Mutating a minibinder against a SET domain methyltransferase

The target is a SET domain-containing protein-lysine N-methyltransferase from a Leptospiraceae bacterium.

Target sequence: MKFDSEFLSKVQSESYVSPSVERRDTPGKGVGLFAVKSIKKNEIVSISGGIVLPTHTWETIKEGFGDYAYSIHDDFLIVPINPGDPSDDWRMNHCCEPNCGVKGQIIFVALRDIEIGEELTFDYAMTESDPGYGMTLYCDKPTCRKRFSGDDWKNESIQKKYEGYFSSYIQEKINSIK

Starting binder sequence: MVEELKKELEELKKRFEEHPEEKLEKGEFSLAPEGPFEKVRIVIEEGVDKEKVLKIYIKGIESVLKQ

All structures and binding outcomes described here were predicted by computation rather than measured.

The first step, K52->Y/G60->K, greatly reduced predicted binding relative to the starting design, which remained the baseline. Binder K52 had formed a salt bridge with target D75, while G60, in the same helix, grazed target G104, Q105 and S168. Tyrosine lacks the charge for that bridge, and lysine may have crowded the space left by glycine, but the variant had no reliable pose to show either effect.

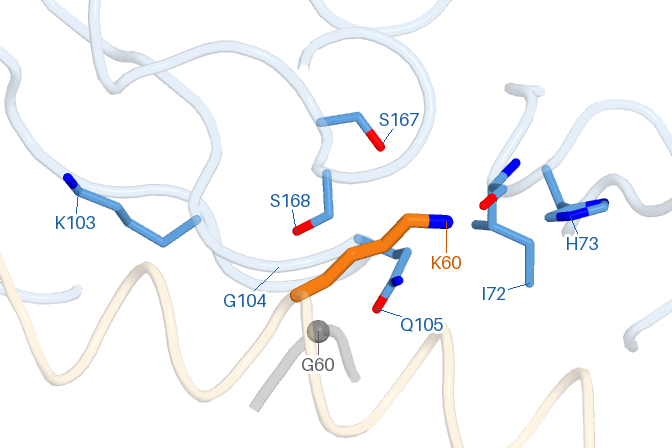
G60->K near target G104, Q105 and S168, laid onto the earlier design's pose, with the old side chain gray, the new one orange and target residues blue. The close-ups each come from a single predicted structure, whose polar contacts are dashed; the description keeps to bonds found in a majority of the models.

L9->Y left predicted binding unchanged and was not kept. Neither residue at this position in the binder's first helix made steady contact with the target, so the aromatic ring probably had nothing there to grip.

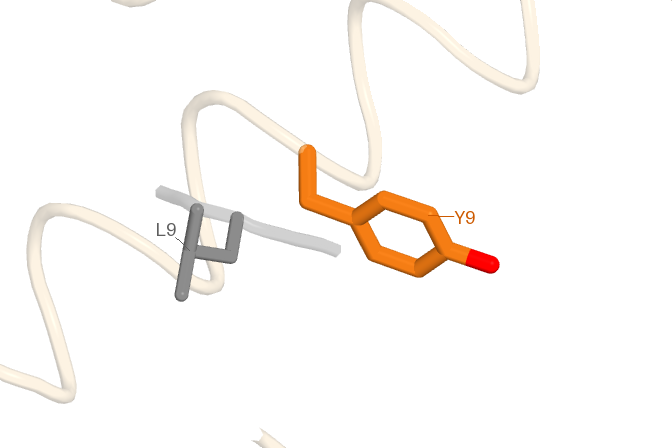
L9->Y, with the old binder laid onto the new pose and no target residue close enough to draw.

L5->V/R41->E/V53->A was predicted to be harmful and was dropped. Binder L5 had brushed target I44, R41 had made backbone hydrogen bonds with target E14 and G50, and V53 had rested against target V52 and F76. Smaller side chains may have loosened the packing, and glutamate may have been repelled by E14, though the variant's placement was too uncertain to tell.

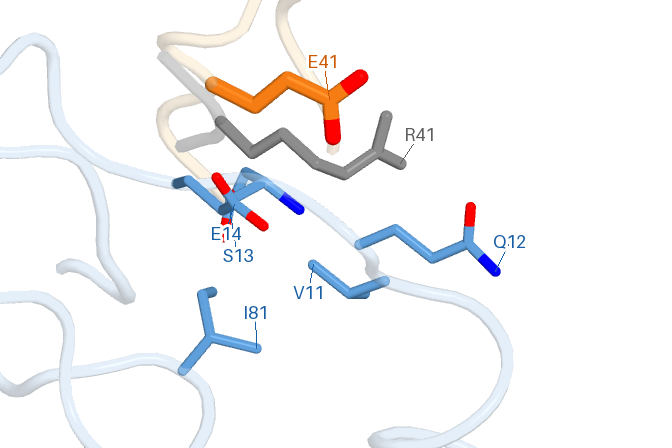
R41->E beside target S13, E14 and I81.

Predicted binding also fell with V43->A/K52->M/V64->A, and the baseline stood. Binder V43 had packed against target I51 and I81, and V64 against target K103. The mutations trimmed both valines and removed the charge that paired with target D75. Without a dependable pose, any of these could have been responsible.

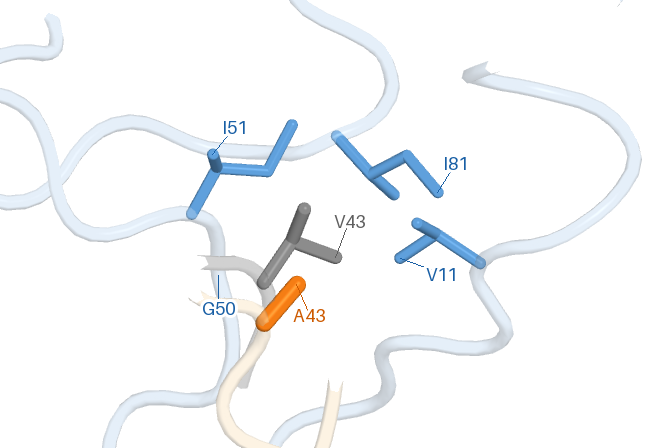
V43->A near target G50, I51 and I81.

V53->D/G60->Q sharply reduced predicted binding and was discarded, again with no trustworthy pose. Aspartate put a charge where the binder had met the nonpolar target residues V52 and F76, which is usually costly. Both substitutions at binder G60 had now come with large losses, although neither was made alone.

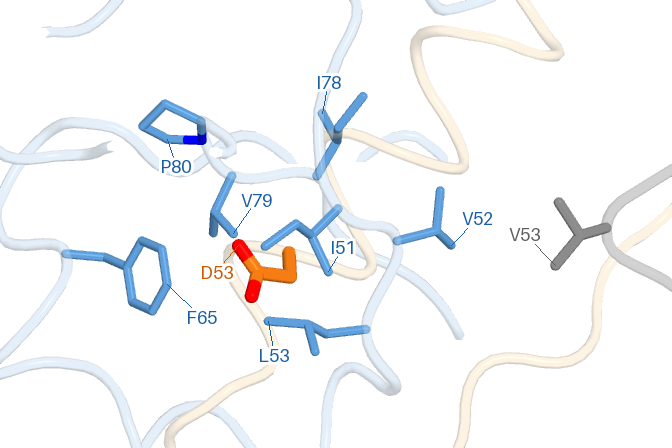
V53->D near target V52, L53 and I78, laid onto the earlier design's pose.

V53->F improved predicted binding and became the baseline. The phenylalanine, in the binder's third helix, kept valine's contacts with target V52 and F76 and also reached I72. Elsewhere, binder P36 settled against target Y16 and I47. As the only mutation, F53 accounted for the gain, probably by filling this hydrophobic patch more completely.

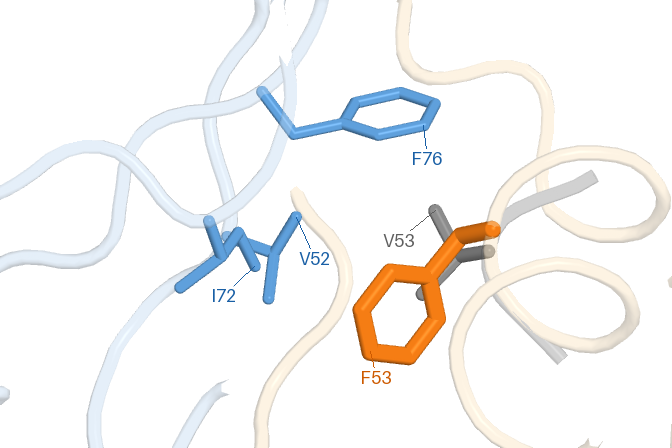
V53->F among target V52, I72 and F76.

R41->K/Q67->E was predicted to be harmless but brought no gain, so it was left out. Binder K41 preserved the backbone bonds with target E14 and G50, while losing arginine's hydrogen bond to the backbone of target S13. At the binder's C-terminus, E67 replaced a hydrogen bond to target K103 with a salt bridge. These exchanges may have been minor or may have cancelled out.

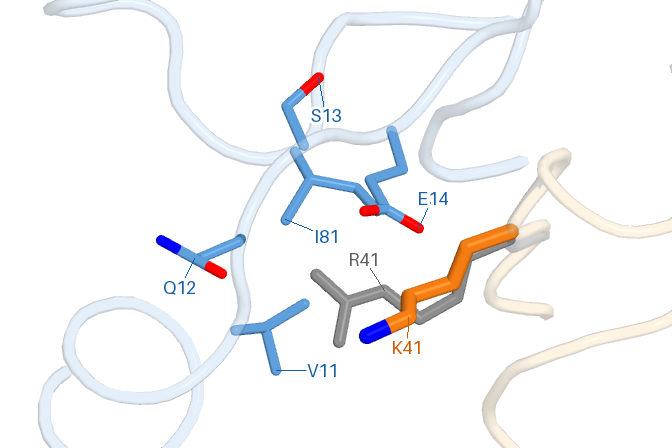
R41->K beside target S13 and E14.

With H19->N/E45->L/F53->V, predicted binding was reduced, and the baseline was retained. Binder position 19 had no lasting target contact in either form. L45 packed against target M1, F3, I51 and L53, but the backbone hydrogen bond from this position to target V52 was gone. Valine at binder position 53 also gave up target I72. The new packing seemingly could not offset these losses.

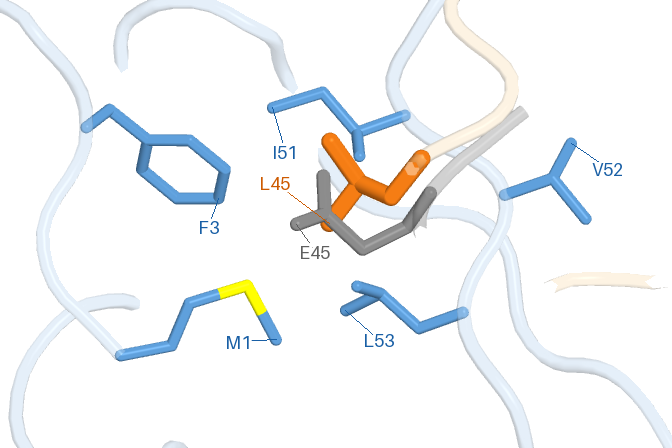
E45->L near target M1, F3, I51 and L53.

R41->M/F53->V/I56->S caused a large drop in predicted binding and was rejected. Binder M41 kept the backbone pairing with target G50 but not E14, and V53 only skimmed the target. S56 hydrogen-bonded to target Q105 but lost isoleucine's packing against target H73 and F76. Shrinking two hydrophobic residues on one helix face probably left that surface poorly covered.

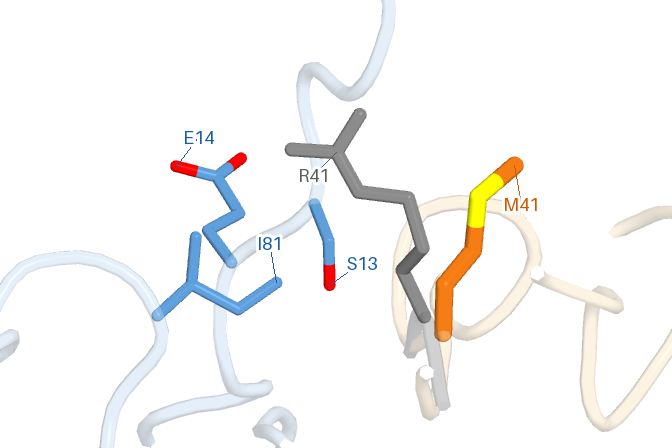
R41->M beside target S13, E14 and I81.

V43->I made no real difference to predicted binding and was not adopted at this step. In the binder's second strand, isoleucine made the same backbone bonds with target G50 and V52 and the same contacts with I51 and I81. The extra carbon appeared to fit without adding much.

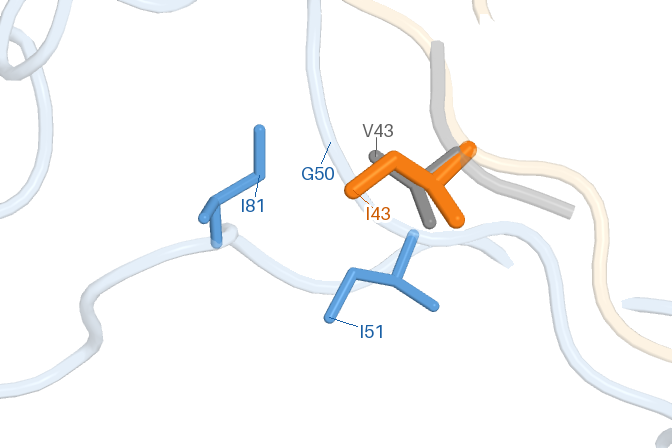
V43->I against target G50, I51 and I81.

Y57->R reduced predicted binding and was set aside. Arginine still touched target I106, as tyrosine had, and added a hydrogen bond to target Q105. However, binder P36 lost contact with target I47, and binder I44 with target V52. A flexible, charged side chain probably suited the nonpolar I106 less well than a ring did.

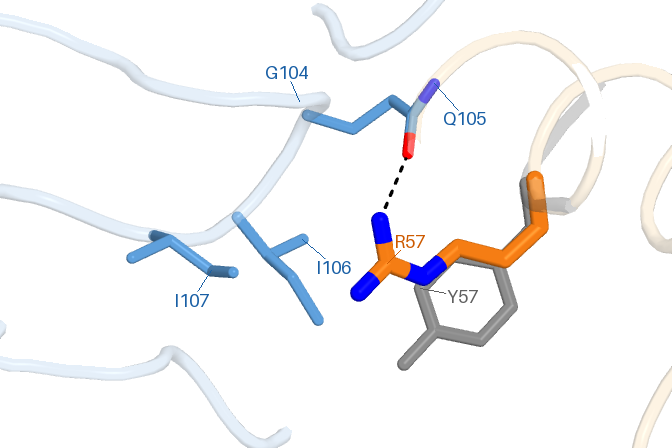
Y57->R beside target Q105 and I106.

A32->G/G47->D/Y57->F was predicted to be helpful and became the baseline. Binder loop position 32 stayed clear of the target, and D47, like the glycine before it, only grazed target P54. F57 kept an aromatic ring on target I106, and binder L5 gained contact with target I44. Shedding the hydroxyl may have suited the nonpolar site, but the contacts did not single out a cause.

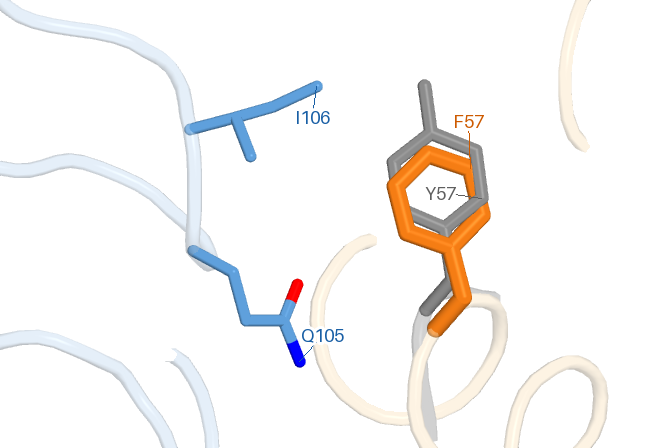
Y57->F beside target Q105 and I106.

Predicted binding improved with K23->F/V43->I, and both mutations were carried forward. Binder I43 kept its backbone bonds and now packed against target F7, V11 and I81 as well as I51. Position 23, in the binder's second helix, had no steady target contact before or after. Since V43->I alone had been neutral earlier, the gain may have depended on the changed baseline or on an indirect effect of F23.

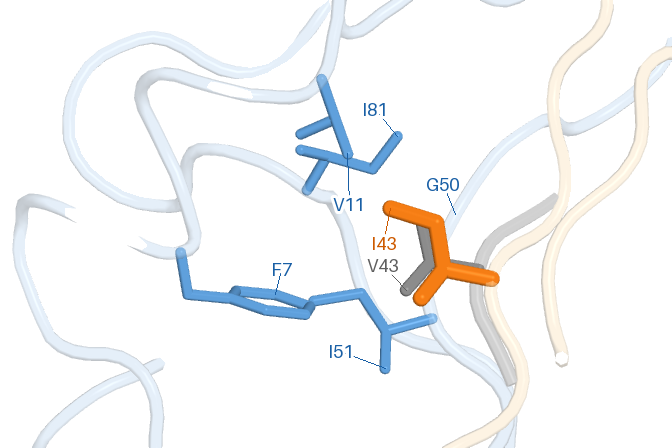
V43->I among target F7, V11, I51 and I81.

M1->L/G32->A/E45->D improved predicted binding and gave a new baseline. The binder's first residue shifted from target N42 and E43 to the more hydrophobic Y16 and I44. Nearby, binder V2 met target I44, and binder L5 and L31 met target I47. The shorter D45 lost target M1 and F3 but kept its packing on L53 and its backbone bond with V52, while the restored A32 remained off the interface. Better packing around the binder's N-terminus was a plausible cause, though no mutation was isolated.

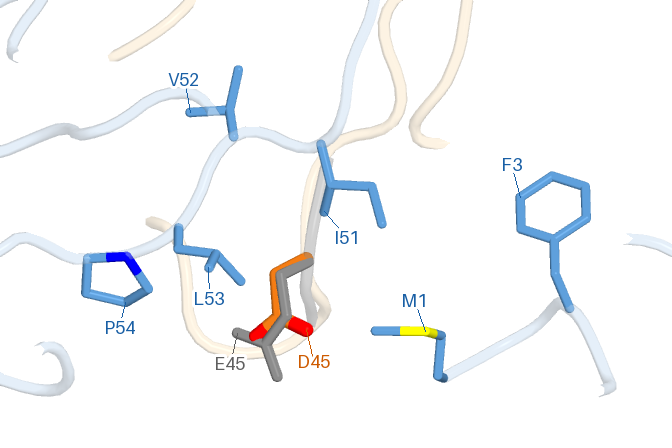
E45->D near target M1, F3, V52 and L53.

E28->D/V48->I/F53->V was predicted to be harmful and was not kept. Binder position 28 did not engage the target, and I48 held target V52, P54 and F76 but lost L53. Both residues at binder position 53 touched target V52 and F76, so the contacts explained little there. Still, every variant that restored valine had lost ground, consistent with a preference for the larger ring.

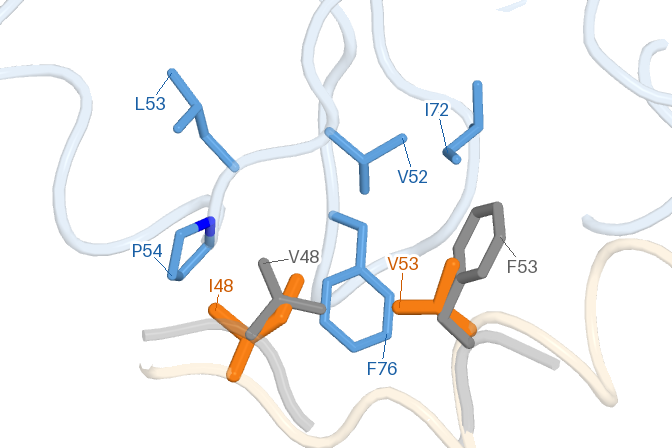
V48->I/F53->V near target V52, L53, P54 and F76.

The best design overall carried M1->L/K23->F/V43->I/E45->D/G47->D/V53->F/Y57->F. Its predicted binding was greatly improved over the start, and its interface was modelled with confidence.

Final binder sequence: LVEELKKELEELKKRFEEHPEEFLEKGEFSLAPEGPFEKVRIIIDEDVDKEKFLKIFIKGIESVLKQ

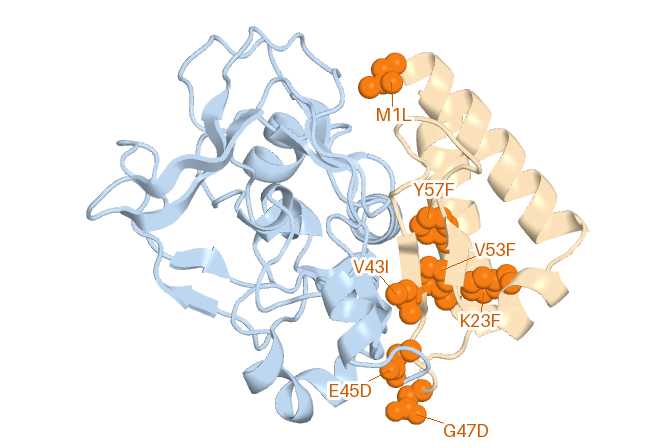
The whole final complex, with the target pale blue, the binder pale orange and side chains that differ from the start as orange spheres.

Against this target, the predictions favored backbone pairing flanked by hydrophobic packing. Binder positions 41, 43 and 45 supplied the backbone bonds to target E14, G50 and V52, and did best with arginine or lysine at 41, valine or isoleucine at 43, and an acidic residue at 45. Binder V48, F53 and I56 covered the patch around target V52, H73 and F76, with phenylalanine at 53 the clearest single gain, while an aromatic ring at 57 suited target I106. Nonpolar binder residues at 1, 2, 5, 31, 36, 37 and 40 covered target Y16, I44 and I47, and binder K52 paired with target D75.

The predictions argued against arginine at binder position 57. Less certainly, because these mutations came in combinations, they also disfavored small or polar residues at 53 and 56, trimming the valines at 43 and 64, losing the positive charge at 41 or 52, and long side chains in place of G60.